User: The target is a PemK/MazF family toxin from a type II toxin-antitoxin system of Methanomicrobia, and the binder is a 75-residue minibinder.

Target: MWENLVKGDIVKIPLCHSDLVEAKARPALVLYHDLENRQLTVAYITSKTENLGPTDILITFDSPTCNTAGLPKTSVLKVHWLAVVKRIHVIDKYGEADDVLRVQANKIPHECLAI

Starting design: SSEQEMRQLLNNTIAFMRYMAAEQGLTKELAKFIADSRQRLQDLIDAGDVDGFFDANDDIDSTFNKMVRELRAAQ

Predicted complex (target, then binder):
């Protein structure tokens, strides 16, 4: 399932507790799809818009970017909020990053992503 | 697992704050905030509180960005 996910896709990822009860799902931008290991590198998206930092990209509700991403409200792409997640946990695909969002994300300086 | 995702996000959040604090000029207040934030997030991981962890990480990120902005404005 999801083997066709690519960089730029906006997906829904559950925040599971260790038990049978699922926490809330969060949208995330796919940055890399490791087909061999069935894993995705993602950057999380949040609805909290206060005090944006240098790696935050605002996606205003009803903008072309927001509509193409399939996001239901004003959101912030948190490019420094990186995780590797199992592909099998993807619940759904919201949409994809448009060219505007891709350009913005690609301008974020790598020196802000610490080692 | 959710725990692995939280550990990754914790490490990335702390590393990002340390990088930004070094660029800004590390103050006592920034150093303490980073240390307290690491502990706060680790406690939530240990408790298995996934929603609390993501809410706390949002709050930490917002507060840190505000602290850095205020320090830059004071220069």
């Amino acid at each position: 399932m999801w083997e066709n996910l690519v960089k730029g896709d906006i997906v829904k990822i559950p925040l599971c507790h260790s038990d049978l009860v699922e926490a809330k799902a969060r949208p995330a931008l796919v940055l890399y799809h490791d087909l061999e290991n069935r894993q995705l590198t993602v950057a999380y998206i949040t609805s909290k818009t206060e005090n944006l930092g240098p790696t935050d990209i605002l996606i205003t509700f009803d903008s072309p970017t927001c509509n193409t991403a399939g996001l239901p409200k004003t959101s912030v792409l948190k490019v420094h909020w990186l995780a590797v997640v199992k592909r099998i946990h993807v619940i759904d695909k919201y949409g994809e990053a448009d060219d505007v969002l891709r350009v913005q994300a690609n301008k974020i300086p790598h020196e802000c992503l610490a080692i | 697992s959710s725990e692995q995702e939280m550990r990754q996000l914790l490490n990335n959040t702390i590393a990002f704050m340390r990088y930004m604090a070094a660029e800004q000029g590390l103050t006592k207040e920034l150093a303490k905030f980073i240390a307290d934030s690491r502990q706060r997030l680790q406690d939530l991981i240990d408790a298995g509180d996934v929603d609390g962890f993501f809410d706390a990480n949002d709050d930490i990120d917002s507060t840190f960005n505000k602290m850095v902005r205020e320090l830059r404005a004071a220069q």

How does this design sit on the target?

Reply: It docks through helices 1 and 3. Every structure and binding outcome here comes from computation rather than experiment.

On helix 1, binder Gln8 and Asn12 hydrogen-bond to the backbone of a target strand. Binder Leu9 joins Asn57, Asp58 and Asp61 of helix 3 around target Trp81. Further along helix 3, binder Ser62, Asn65 and Arg69 hydrogen-bond to target Asn51, in a loop. This design is the reference until a variant improves on it.

User: Binder Phe16, in helix 1, rests against target Thr55, His80 and Cys112. Where does F16H land relative to the reference?

Reply: On par, by prediction. Histidine keeps target Thr55 and His80 but loses Cys112, while binder Glu5 gains hydrogen bonds to target His17. Gains and losses may cancel.

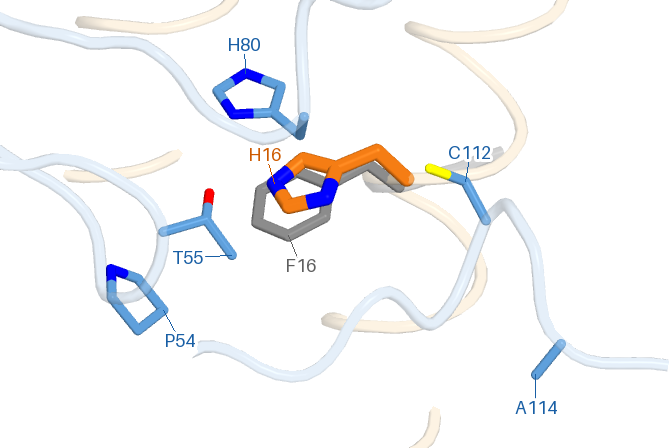
F16H is shown near target Thr55, His80 and Cys112, with the old side chain gray, the new one orange and target residues blue. The close-ups each come from a single predicted structure, whose polar contacts are dashed; the text goes by what most predictions agree on, which may be fewer bonds.

User: Binder Leu9 touches target Trp81. Does L9A outperform the reference?

Reply: No, they are predicted to bind alike. Alanine makes no lasting contact, but binder Phe54 now meets target Trp81, which may compensate.

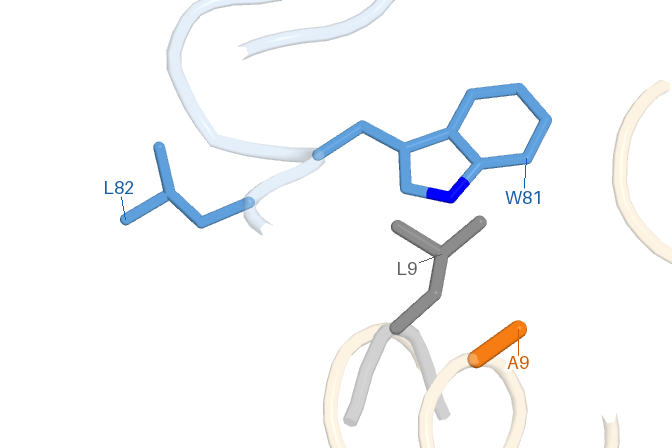
L9A is shown beside target Trp81 and Leu82.

User: Binder Asn57 also lies against target Trp81. Is N57F a help, a hindrance or neither?

Reply: Neither, in the model. Phenylalanine touches the same tryptophan and finds no new partner, so its ring seems to add little.

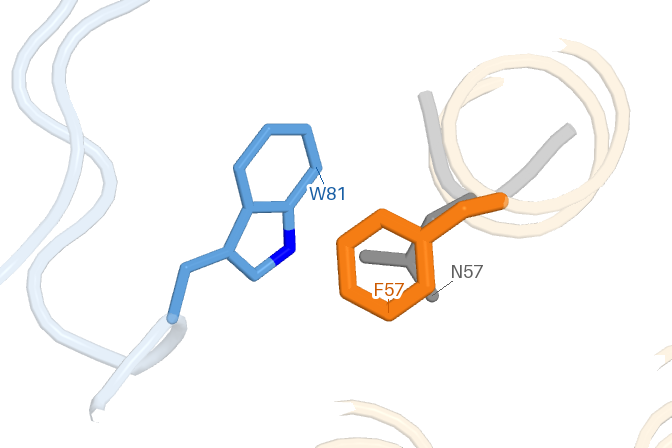
N57F is shown beside target Trp81.

User: Binder Glu5 contacts target Val85, binder Phe16 contacts target Thr55, His80 and Cys112, and binder Asp51 grazes target Ala23 and Lys24. Is binding gained or reduced with E5L+F16Y+D51T?

Reply: Gained, by a large predicted margin, and this variant becomes the reference. Binder Leu5 lies against target Tyr44, binder Tyr16 meets target Pro54 and His80, and binder Thr51 only brushes target Lys24. Binder Leu9 also reaches target Tyr44, and binder Asn12 and Ala15 reach target Ala114. Better nonpolar packing along helix 1 is a plausible cause, though no single substitution can take the credit.

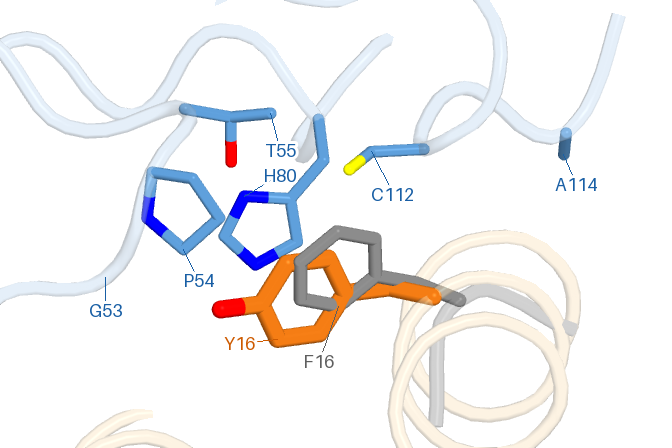
F16Y is shown among target Pro54, Thr55, His80 and Cys112.

User: Binder Gln8 lies along target Ala83 and Val84, hydrogen-bonding to the latter's backbone. How does Q8D change affinity?

Reply: It is predicted to lower it. Aspartate only skims target Leu82 and Val84. It is shorter and its side chain cannot donate a hydrogen bond, either of which could cost the link to the strand.

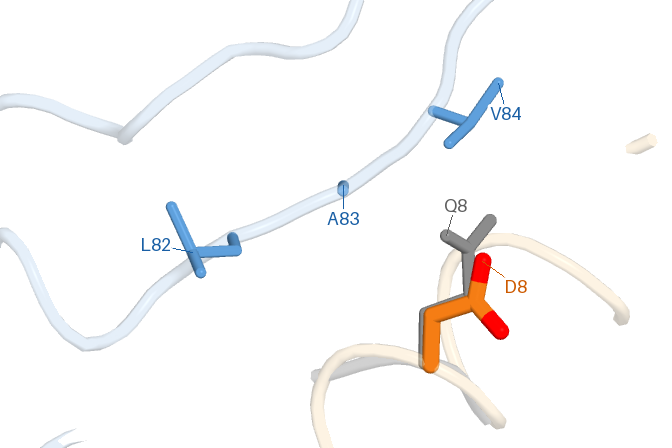
Q8D is shown beside target Leu82, Ala83 and Val84.

User: Binder Ser62 hydrogen-bonds to target Asn51. What does S62K do to the strength of the complex?

Reply: It greatly weakens the modelled complex. The binder docks differently, and lysine has no stable partner. A long, charged side chain may not fit beside this loop.

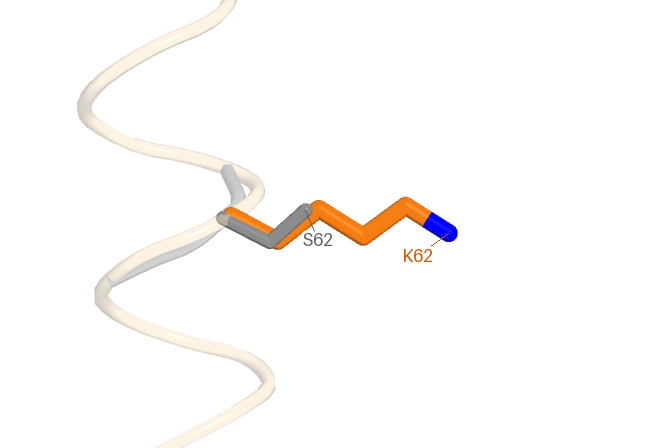
S62K is shown with the old binder laid onto the new pose and no target residue near enough to draw.

User: In the reference, binder Lys66 on helix 3 leans on target Asn51. Where does K66Q land?

Reply: Below the reference in predicted binding. Glutamine hardly reaches that asparagine, suggesting that lysine's longer hydrocarbon stem supplies useful packing.

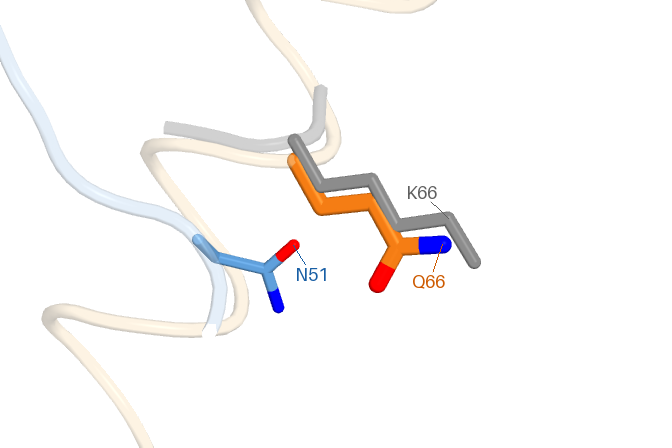
K66Q is shown beside target Asn51.

User: Binder Gln8 holds the target strand at Ala83 and Val84, while binder Lys66 and Arg69 engage target Asn51. Does Q8T+K66M+R69E outperform the reference?

Reply: No, it is predicted to underperform badly. No reliable docking emerges, so new contacts cannot be described. Disturbing both the strand and loop contacts may be responsible, but the effects cannot be separated.

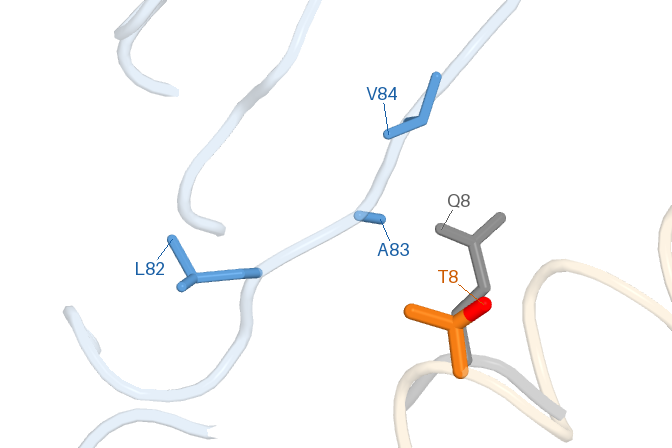
Q8T is shown with target Leu82, Ala83 and Val84.

User: Binder Gln8 and Ser62 bond to target Val84 and Asn51 respectively, while binder Gln39, in helix 2, has no regular contact. What is the verdict on Q8A+Q39K+S62A?

Reply: A large hindrance, as computed. Binder Ala8 and Lys39 hold nothing, and Ala62 only grazes the target loop. Binder Asp58 also loses its bond to target Thr46. The missing hydrogen bonds probably matter, though this variant cannot say which.

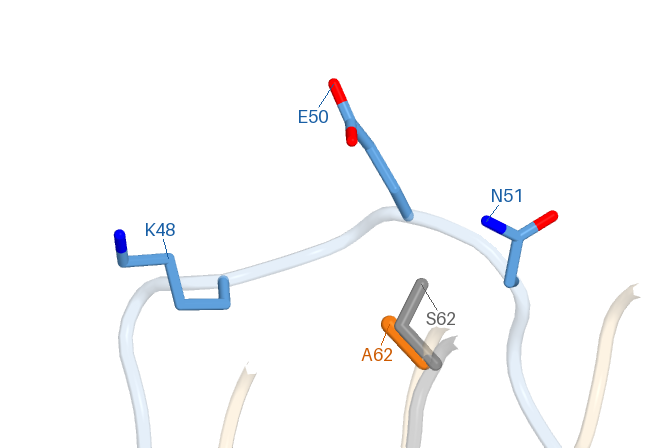
S62A is shown near target Lys48, Glu50 and Asn51.

User: Returning to binder Lys66 and its contact with target Asn51, is binding gained or reduced with K66T?

Reply: Predicted binding is sharply reduced, and the binder cannot be placed with confidence. Threonine is short and branches near the backbone, so it may both lose the contact and unsettle the helix.

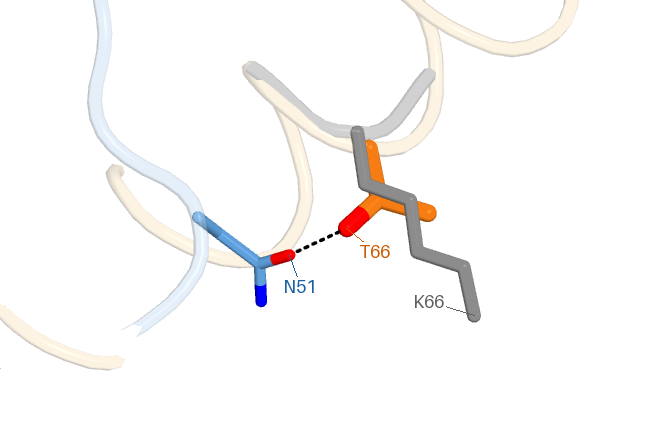
K66T is shown with target Asn51.

User: Binder Thr51, on helix 3, only brushes target Lys24. How does T51E change affinity?

Reply: It is expected to raise it, and this variant becomes the reference. Glutamate lies against that lysine and forms a salt bridge. The original aspartate had the same charge but scarcely made contact, so reach seems to matter along with charge.

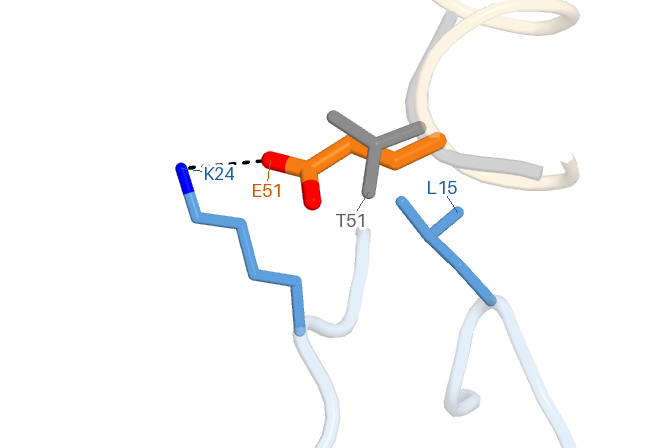
T51E is shown near target Leu15 and Lys24.

User: Binder Leu5 rests on target Tyr44. What does L5V do to the complex?

Reply: It strengthens it in the prediction, and L5V is carried into the reference. Valine keeps the tyrosine contact, while binder Asp61 gains packing and a hydrogen bond with target Trp81. Binder Ser62 loses a bond to the backbone of target Glu50. The smaller side chain may let the helices settle more favorably around the tryptophan.

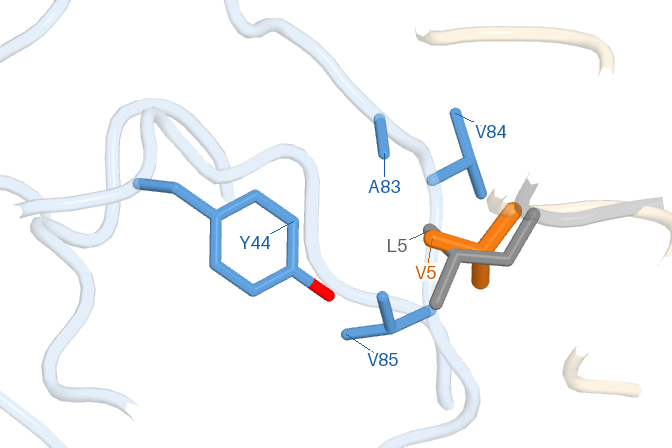
L5V is shown among target Tyr44, Ala83, Val84 and Val85.

User: Binder Asn12 bonds to the backbone of target Leu82 and touches target Ala114. Where does N12E land?

Reply: Far below the reference, by prediction. Glutamate touches both residues but bonds to the backbone of target Ala114 instead, and binder Asp61 loses its bond to target Trp81. The short, neutral amide seems better matched to the strand.

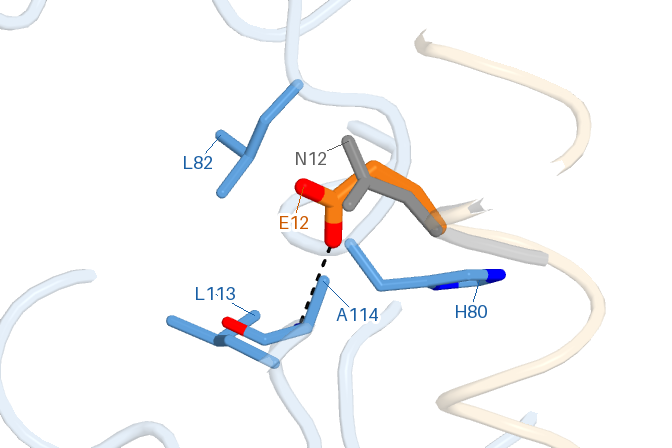
N12E is shown among target His80, Leu82, Leu113 and Ala114.

User: Binder Asp61 forms a salt bridge with target Lys78 and hydrogen-bonds to target His80 and Trp81, but sits near the like charge of target Asp56. Does D61A outperform the reference?

Reply: No, its computed binding is far poorer. Alanine only grazes target His80. The lost polar network apparently outweighs any relief from charge repulsion.

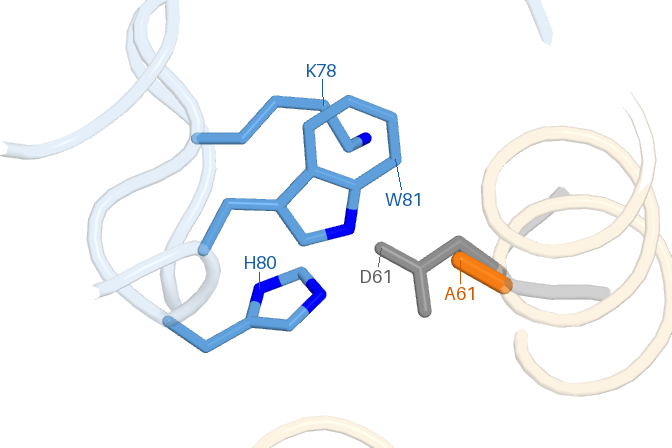
D61A is shown beside target Lys78, His80 and Trp81.

User: Binder Ser62 still bonds to target Asn51. Is S62A alone a help or a hindrance?

Reply: Neither, really, in the model. Alanine just skims target Glu50 and Asn51, so the serine's bond looks dispensable, and lysine's problem was probably bulk or charge. This also casts suspicion on Q8A in Q8A+Q39K+S62A, although the reference has since changed.

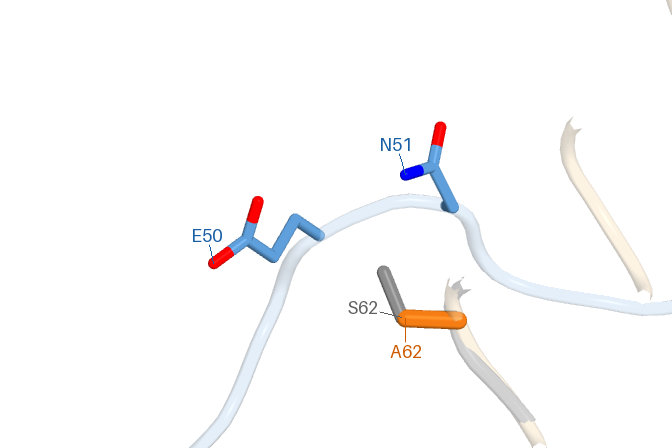
S62A is shown beside target Glu50 and Asn51.

User: Binder Tyr19, on helix 1, covers target Glu111 and Cys112. Binder Asp61 holds target Lys78, His80 and Trp81, and binder Lys66 touches target Asn51. Is binding gained or reduced with Y19I+D61I+K66H?

Reply: Greatly reduced, by prediction, with no trustworthy docking to inspect. The single substitutions at binder positions 61 and 66 make both likely contributors, but neither is isolated here.

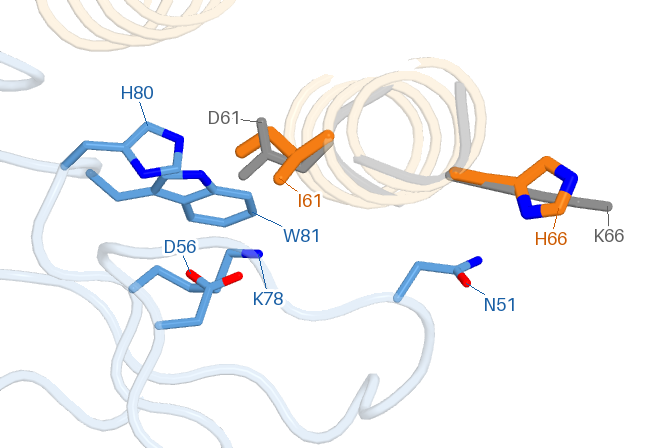
D61I and K66H are shown with the variant laid onto the earlier pose, near target Asn51, Asp56, Lys78, His80 and Trp81.

User: How does Y19R alone change affinity, given that tyrosine's contacts with target Glu111 and Cys112?

Reply: Predicted affinity stays about the same. Arginine only brushes target Cys112, so the ring's packing appears nonessential, though a new contact between binder Phe54 and target Arg26 may offset its loss.

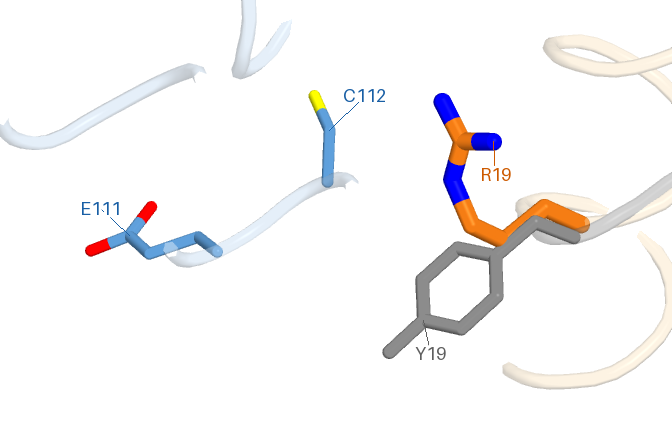
Y19R is shown beside target Glu111 and Cys112.

User: Binder Phe54, on helix 3, nestles against target Leu15, Tyr44 and Trp81. What does F54R do to the complex?

Reply: It severely weakens it in the model. The binder shifts to another pose, where arginine finds no lasting contact. A charged group probably suits this largely nonpolar patch poorly.

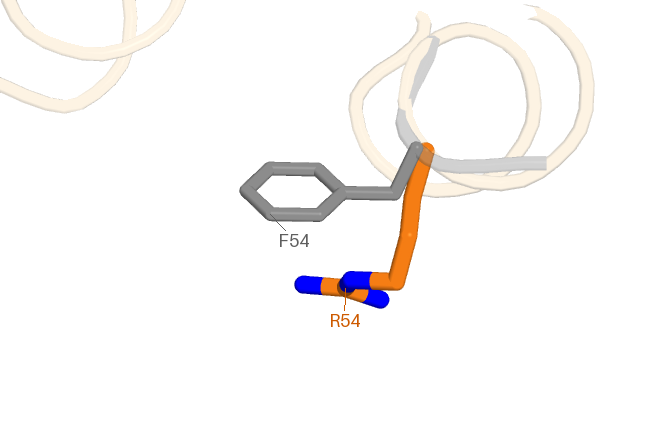
F54R is shown with the old binder laid onto the new pose and no target residue within drawing range.

User: Binder Leu9 now spans target Tyr44 and Trp81. Where does L9V land?

Reply: Far below the reference in predicted binding. Valine keeps the tyrosine but loses the tryptophan, and binder Ala15, Tyr16 and Asp58 each lose a contact. Size alone cannot explain this, since L9A was tolerated in the starting design. Valine's branching may suit the helix poorly, or the interface may now depend more on leucine.

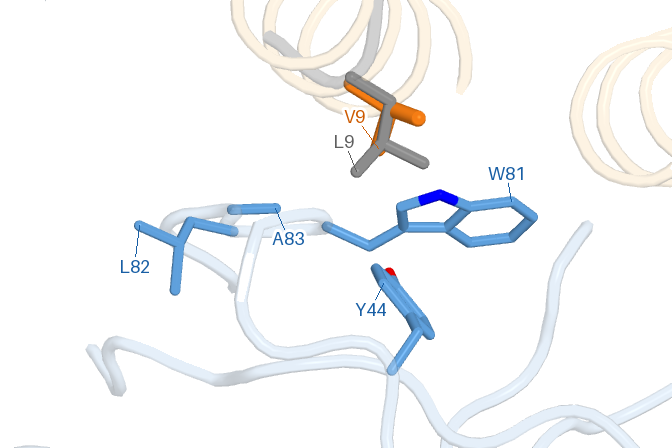
L9V is shown among target Tyr44, Trp81, Leu82 and Ala83.

User: Which design is best overall?

Reply: The one carrying E5V+F16Y+D51E, which is predicted to bind far better than the start, with a confidently modelled interface.

Its sequence: SSEQVMRQLLNNTIAYMRYMAAEQGLTKELAKFIADSRQRLQDLIDAGDVEGFFDANDDIDSTFNKMVRELRAAQ

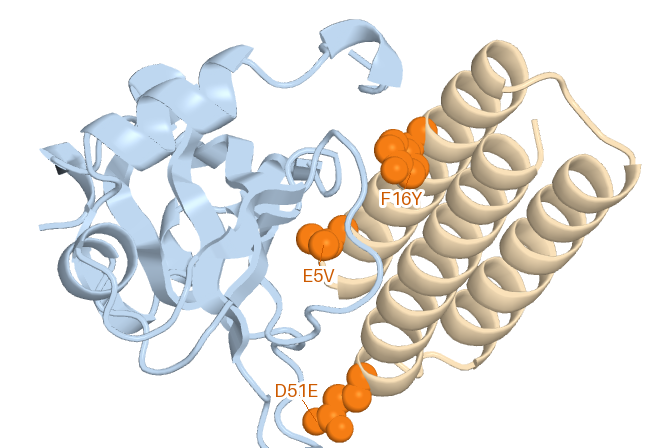
The whole final complex is shown with the target pale blue, the binder pale orange and side chains that differ from the start as orange spheres.

User: What does this target want from a binder?

Reply: The predictions favor nonpolar cover over target Leu15, Tyr44 and Trp81, supplied by a compact Val5, Leu9 and aromatic Phe54 on the binder. Binder Tyr16 fits against target Pro54 and His80, though its own contribution is unresolved.

Around that patch, they favor polar side chains of the right length. Binder Gln8 and Asn12 offer amides to the target strand, binder Asp61 ties together target Lys78, His80 and Trp81, binder Glu51 reaches target Lys24, and binder Lys66 reaches target Asn51. Binder position 62 seems to need something small, while positions 19 and 57 tolerate arginine and phenylalanine respectively.

On the binder, the predictions argue against acids at 8 and 12, valine at 9, long positive side chains at 54 and 62, removing the carboxylate at 61, and shortening the side chain at 66.